Designing an antibody Fv against a Prevotellaceae ribonuclease H

The target is ribonuclease H from Prevotellaceae, or possibly one domain of it. The binding site spans a stretch of strands, the neighbouring helices and the loops around them.

Target sequence: MSQLVNPPTYRNDTVLPLPPEVRCPSWAVDAACSGNPGPMEYQCIDLQTGEQVFHFGPVMGTNNIGEFLAIVHALALMEKQGIKDKVIYSDSYNAILWVNKKRCKTTLVRNAGTEQLHQVIARAEHWLRTHKITTPIIKWETKKWGEIPADFGRK

Starting Fv: VH: QVQLVQSGAEVKKPGASVKVSCKASGYTFTKYWMNWVRQAPRQGLEWMGMINRKRGSTRYAQKFKDRVTMTRDTSTSTVYMELSSLRSEDTAVYYCARTMRTPMGGQGFDYWGQGTLVTVSS VL: DIVMTQTPLSLSVTPGQPASISCRSSESLVDFFGLNSLYWYLHKPGQPPQLLIYLASNRYSGVPDRFSGSGSGTDFTLKISRVEAEDVGVYYCMQKDLPPYTFGGGTKVEIK

Predicted complex (target, then binder):
């Protein structure tokens, strides 16, 4: 029978087992996609309560598009709800970069099957251009903290 | 076929609690929310809150937040709504309702349970 | 909370004639995707509510084409082109843009 030598330290003020370095209140976002391109979906989890805040998809897309859209969706929802005290975690360096540049640099082919997603991308870019972003968007440190709690687990 | 079957009618005294069940069948595991909506006599429909069936996370309307608890049992595909500190104005028909899934996310409520009458009287 | 205001409170309609129900929200219901998060339900006597229209204008599966939804932003309309006996009941609009999700006060439709 095995035993732990030093069990990990977790916050005691959240439903999810989170390291003390993880800021709360916070939302975490993540995307999954089977293939490139393929069925893409994303979600947002409240890290303090464990609540799924939103889910999108599946639709034909890519993982990078999903990661980008998830961050912008969270920003837009926080603005609409008047939320000013939360931060957003994402494990996607590219998506955080795209949000900071206000441009989704996708190469996804635009056709009848992807047209709706491209329209959503355009709305997300427009939202970024027309709003001042004060919400911290923080890279999730997977090597230190394990998988982001918004992770889909598998495909 | 998708079917939501609720527990039977209840008569309760003020100050008591009631726990209504909603058993789901006819669809596969989803991440979608199950909602609870009530209708008091001669009143409209009132959303009370929702529970994510897979994760067990909840969101309650502020009006009910201190008195309502929603839970689920994934092994029996059943969700529960418990309302405590009952008052006469809690007399209503209580419905469970499933959020419809579309490619653009969760939308309205496409399947509803048959309703459970809860009567609160002294 | 987003307040949903329905008019009229009741309608008495001759069979075969049209009916129109208005729903107005206190805030825009346009969501992140640019879609109107507005839903219409019919609550017939002795039955649970049933979904008629989702996202302001899309008929749910099995709903007759005499039902149509329109509008955007804060002003929405449900139309029944030819009212039939089975259309009797109370109609509710609902927003699902921001929790708590809220319903209009209802419009009772009956046959005269």

All structures and outcomes here come from computed models of the complex, and none has been measured. Binder residues are marked VH or VL and all others belong to the target, with numbering sequential along each chain.

1. In the starting design, VH R59 in CDR-H2 lies against target E51 and forms a salt bridge with it, while VL L29 in CDR-L1 makes no steady contact. Is binding worse or better with VH R59→Y / VL L29→R? Far worse, by prediction. The variant cannot be placed reliably on the target. Losing the charge pair is a plausible cause, though either edit could be responsible.

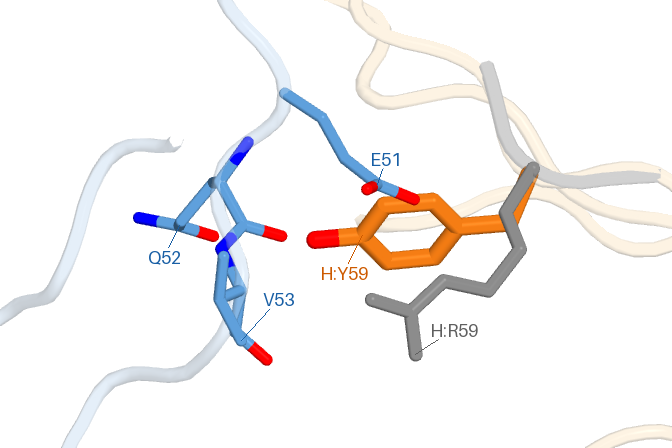
VH R59→Y is overlaid on the earlier pose near target E51, Q52 and V53, with the old side chain gray, the new one orange and target residues blue. Here and below, any dashes link polar atoms that lie close in one sampled model; the text follows the consensus of the predictions, so the two can differ.

2. VH S57 in CDR-H2 grazes target G50 and Q52, and VL L29 has no regular partner. Would VH S57→T / VL L29→F make a better or a worse binder? A worse one, as modelled, so the starting design stays. No dependable pose emerges, which leaves the contacts unable to explain why.

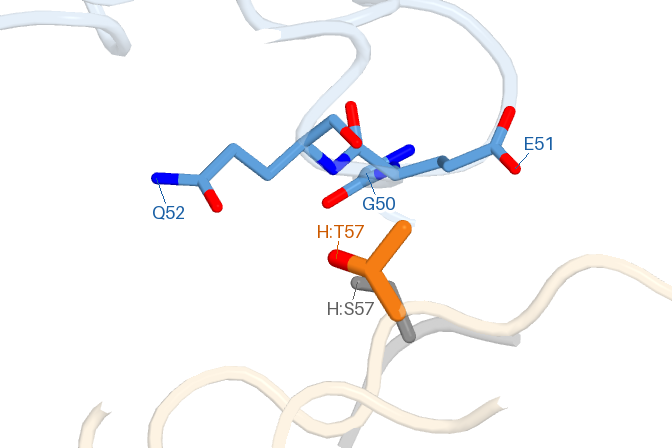
VH S57→T is overlaid on the earlier pose beside target G50, E51 and Q52.

3. VL F33 in CDR-L1 rests against target F56, H73 and V120, and its backbone hydrogen-bonds to R123. Is VL F33→H good or bad for binding? Good, the prediction says, and the edit is carried forward. Histidine keeps the packing against F56 and V120 and hydrogen-bonds to target Y42, suggesting that this spot suits a compact ring with a polar edge. Elsewhere, VH Q107 gains a hydrogen bond to the target H55 backbone, while VH M104 leaves F56 and VL V30 loses its bond to K80.

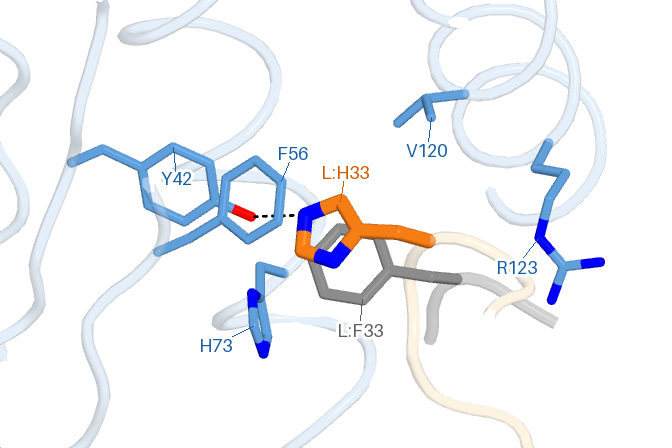
VL F33→H is shown among target Y42, F56, H73, V120 and R123.

4. VH T58 in CDR-H2 shares a backbone hydrogen bond with target Q52, and VL G34 in CDR-L1 brushes R123. True or false: would VH T58→V / VL G34→P cost some binding? True, and the predicted loss against the best design so far is large. The models give no trustworthy pose. Proline may restrict a loop shape that glycine allows, but its effect is not isolated.

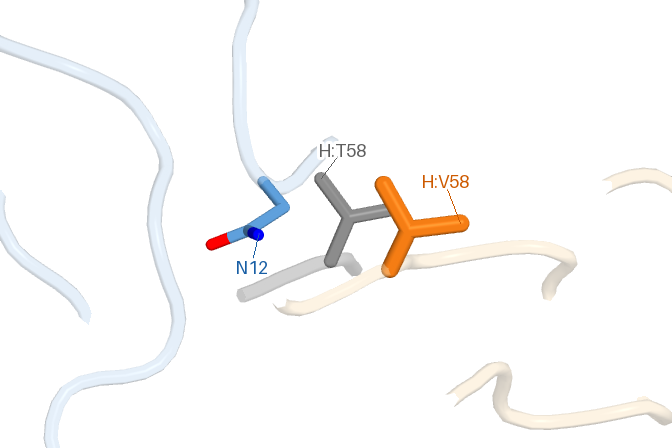
VH T58→V is shown with target N12.

5. VH M104 in CDR-H3 leans on target Q116, while VL E27 in CDR-L1 has no lasting contact. What is the effect of VH M104→K / VL E27→Y on predicted binding? Strongly negative. The pose shifts, VH K104 only skims Q116, and VH Q107 loses its bond to target H55, although VL Y27 now meets K80. Charged lysine may be a poor substitute for methionine's nonpolar packing.

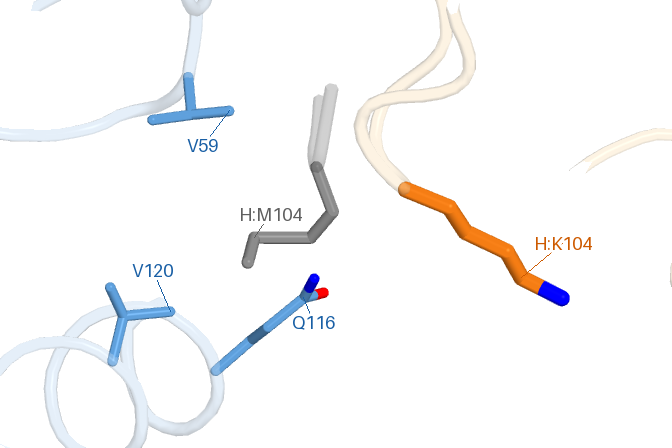
VH M104→K is shown near target V59, Q116 and V120.

6. VL F32 in CDR-L1 nestles among target helix residues V72, H73, A76 and A124, with a backbone bond to R123. VL D97 in CDR-L3 forms a salt bridge with target K80. Could VL F32→H / VL D97→Y weaken the interaction? Yes, it is expected to weaken it greatly. No reliable pose remains. The pair puts a polar ring on a largely hydrophobic patch and removes a charge pair, and either might explain the loss.

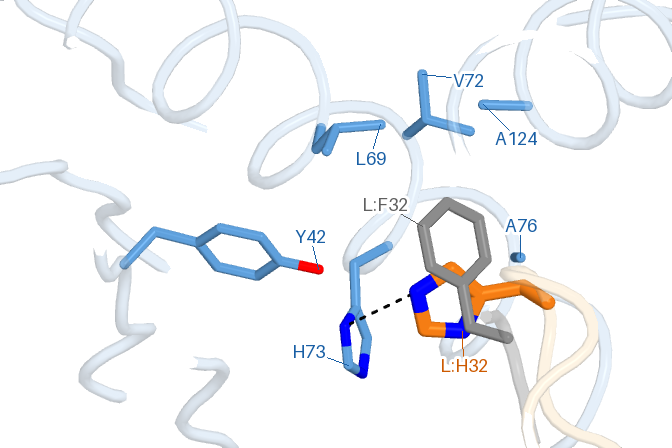
VL F32→H is shown with target Y42, L69, V72, H73, A76 and A124.

7. VH S57 lightly touches target I45 and Q52, and VH G106 in CDR-H3 has no steady partner. Is binding worse or better with VH S57→G / VH G106→L? Far better, as computed, and both edits are kept. In a shifted pose, VH L106 lies against target H55 and makes a backbone-to-backbone bond with target G57, while VH G57 grazes Y10. VH N52 gains a hydrogen bond to Q52, as VH R55 and VH Q107 lose theirs to D151 and H55. Leucine's hold on the strand may help, but credit belongs to the pair.

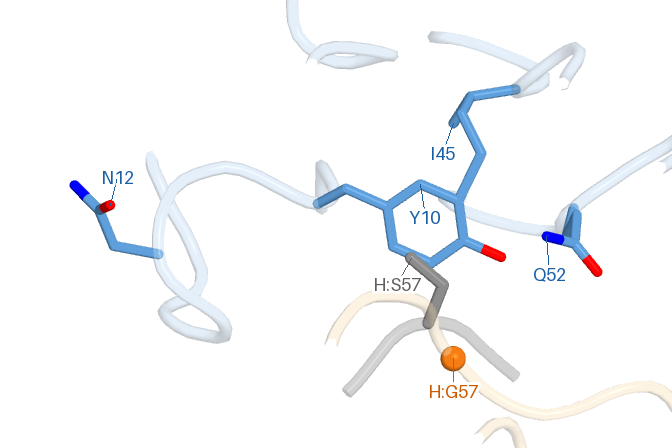
VH S57→G is shown with target Y10, N12, I45 and Q52.

8. VL D97 still pairs with target K80. Does VL D97→K give a better or a worse binder? A worse binder, by prediction. Two positive charges now sit close together and probably repel. The pose moves, and VL E27 takes up a salt bridge with K80, which may soften the loss.

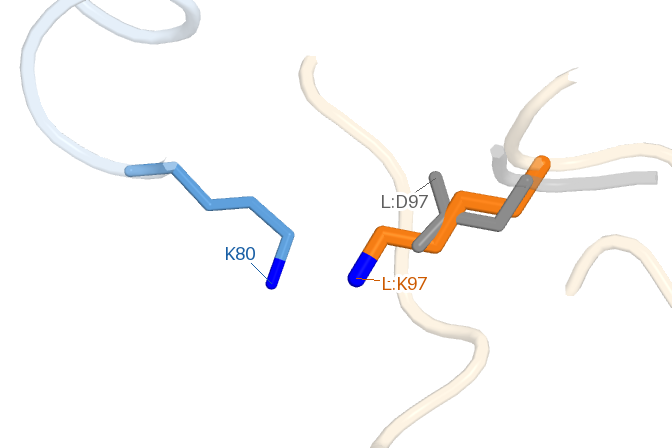
VL D97→K is shown beside target K80.

9. In CDR-H3, VH T102 just reaches target P58, and VH L106 holds target H55 and the target G57 backbone. Is VH T102→Y / VH L106→Q good or bad for binding? Bad, in the models. VH Y102 settles against P58 and VH Q106 still meets H55, but the backbone bond is gone, as is one from VH R59 to target V53. The added packing apparently does not repay those losses.

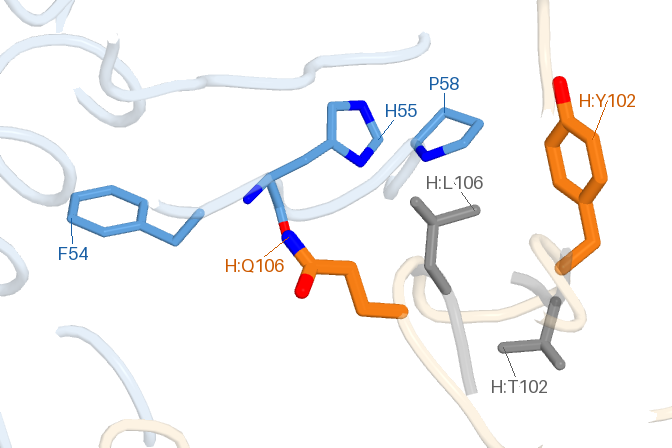
VH T102→Y / VH L106→Q is shown near target F54, H55 and P58, with the old binder overlaid on the new pose.

10. The best design so far retains the salt bridge from VL D97 to target K80. True or false: would VL D97→I cost some binding? True, with a large predicted loss. Isoleucine touches K80 but cannot complement its charge, which is the likely problem. As the pose shifts, VL F32 gains contact with L69, but VH W33 leaves H55 and VH N52 loses its bond to Q52.

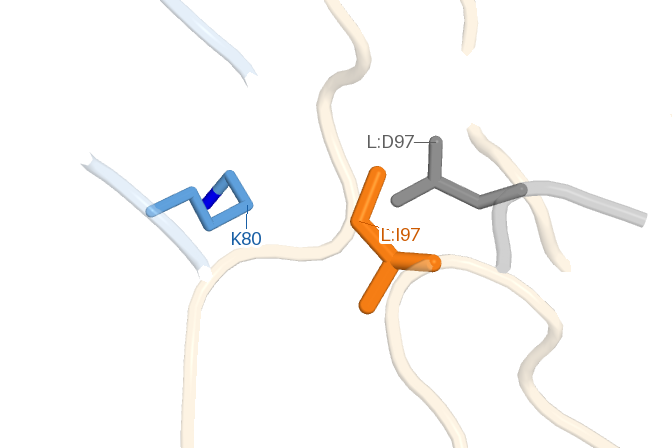
VL D97→I is shown beside target K80.

11. VH G56 in CDR-H2 makes only glancing contact with target Y10. What is the effect of VH G56→Y on predicted binding? Neutral, and the edit is not kept. Tyrosine fits against target L16, I45 and P149, but the pose moves and VH N52 loses its bond to Q52. Gain and loss may roughly cancel.

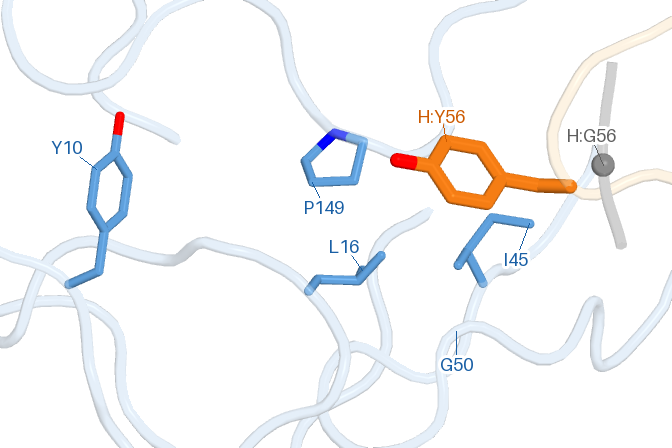
VH G56→Y is shown among target Y10, L16, I45, G50 and P149.

12. VH P103 in CDR-H3 skims target P58 and V59, while VL H33 bonds to Y42 and rests against F56 and V120. Could VH P103→F / VL H33→W weaken the interaction? Yes, the models have it much weaker. VH F103 makes only light contacts. VL W33 presses against Y42, F56, L69 and V120 without the hydrogen bond, and VH N52 loses its bond to Q52. Extra bulk seems a poor trade for these polar contacts, though the edits cannot be judged separately.

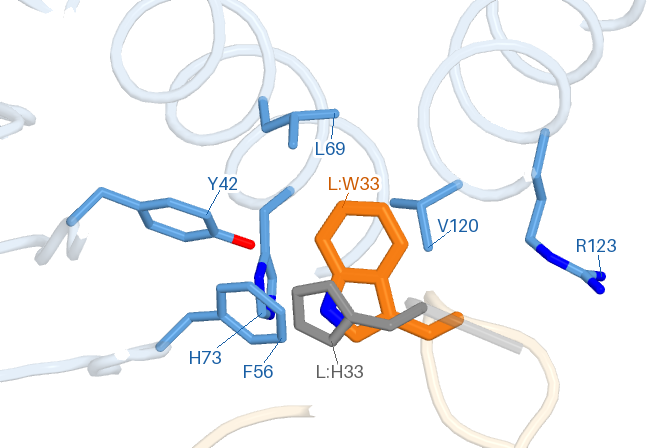
VL H33→W is shown with target Y42, F56, L69, H73, V120 and R123.

13. VH G57 brushes target Y10, and VL E27 lightly touches K80. Is binding worse or better with VH G57→D / VL E27→Y? It is predicted to be far worse. Neither new residue finds a steady partner, and in the altered pose VH N52 loses Q52 and VH L106 loses H55. The harm may be indirect, arising from how the loops sit.

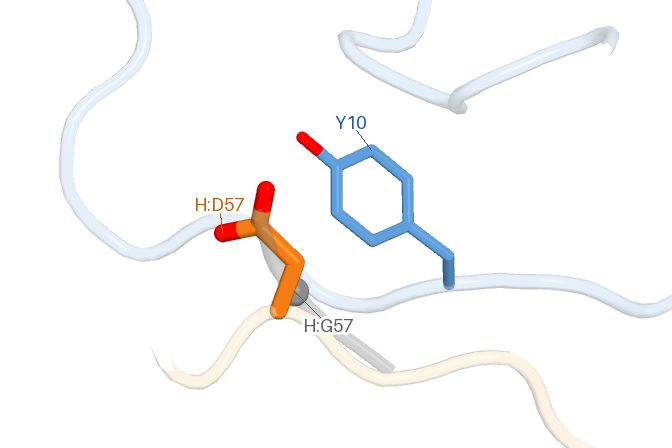
VH G57→D is shown near target Y10, with the old binder overlaid on the new pose.

14. VH W33 in CDR-H1 lies against target Q52 and H55, and VH R53 in CDR-H2 sits near the likewise positive R154. Does VH W33→Q / VH R53→P give a better or a worse binder? A better one, as modelled, and both edits are carried forward. The pose shifts and VH Q33 hydrogen-bonds to the Q52 backbone. VH N52 switches its bond from Q52 to the G50 backbone, VH R55 settles against I45 and G50, and VH R59 loses its bonds to the Q52 and V53 backbone. Relieved repulsion and the new bonds may both contribute.

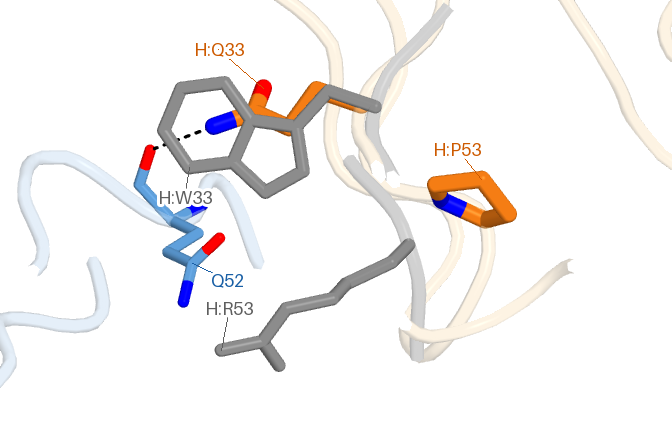
VH W33→Q / VH R53→P is shown with target Q52, with the old binder overlaid on the new pose.

15. VH G57 now grazes target T49, G50 and E51, and VL G34 just reaches R123. True or false: would VH G57→S / VL G34→W cost some binding? True, and the computed loss is large. VH S57 bonds to the T49 and G50 backbone, VL W34 leans on R123, and VH M50 and VH L106 gain packing. However, VH R55 leaves I45 and VH R101 loses its hold on target H55. One or both glycines may allow a fit that larger residues disturb.

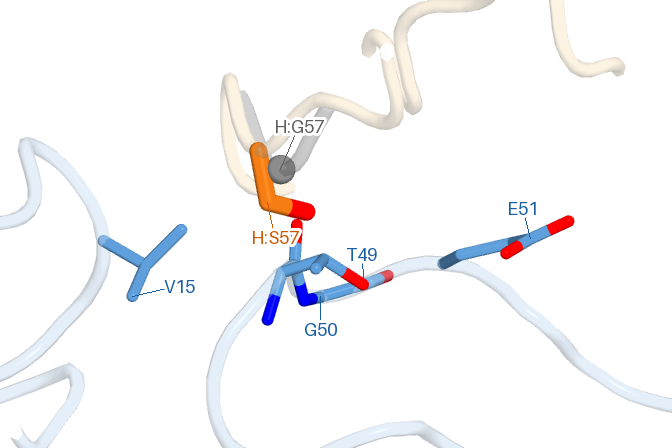
VH G57→S is shown near target V15, T49, G50 and E51, with the old binder overlaid on the new pose.

16. VL L35 in CDR-L1 has no consistent contact with the target. Could VL L35→H weaken the interaction? Unlikely, as predicted binding stays similar, and the edit is not kept. Histidine finds no steady partner either, which probably explains the lack of change.

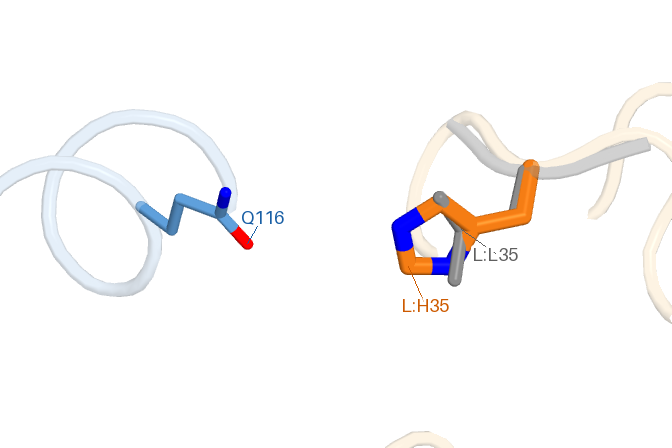
VL L35→H is shown with target Q116.

The best overall is design 14, which carries VH W33→Q / VH R53→P / VH S57→G / VH G106→L / VL F33→H. It is predicted to bind far better than the start, with a confidently modelled interface.

Final Fv: VH: QVQLVQSGAEVKKPGASVKVSCKASGYTFTKYQMNWVRQAPRQGLEWMGMINPKRGGTRYAQKFKDRVTMTRDTSTSTVYMELSSLRSEDTAVYYCARTMRTPMGLQGFDYWGQGTLVTVSS VL: DIVMTQTPLSLSVTPGQPASISCRSSESLVDFHGLNSLYWYLHKPGQPPQLLIYLASNRYSGVPDRFSGSGSGTDFTLKISRVEAEDVGVYYCMQKDLPPYTFGGGTKVEIK

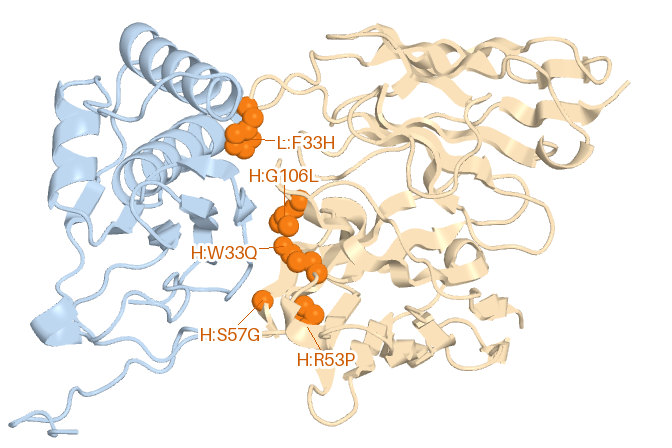
The whole final complex is shown with the target pale blue, the binder pale orange and the side chains that differ from the start as orange spheres.

On the target's helical side, the predictions favor a hydrophobic ring at VL 32 and a compact polar ring at VL 33 that can bond to Y42. They also favor an acid at VL 97 opposite K80, with VL L98 packing alongside. The preferences at VL 33 and VL 97 are the best supported, because single edits isolate them.

Along the strands and loops, the favored design has nonpolar side chains at VH 104 and VH 106 covering target F54, H55, F56 and Q116. Arginines at VH 55, VH 59 and VH 101 engage I45, E51 and H55 respectively, while amides at VH 33 and VH 52 bond to the target backbone.

The predictions argue against positive charge facing K80 and, less certainly, R154. Paired edits also suggest keeping the glycines at VH 57 and VL 34 and avoiding a bulkier ring at VL 33. In these models, added packing seldom helps when it displaces an existing hydrogen bond or salt bridge.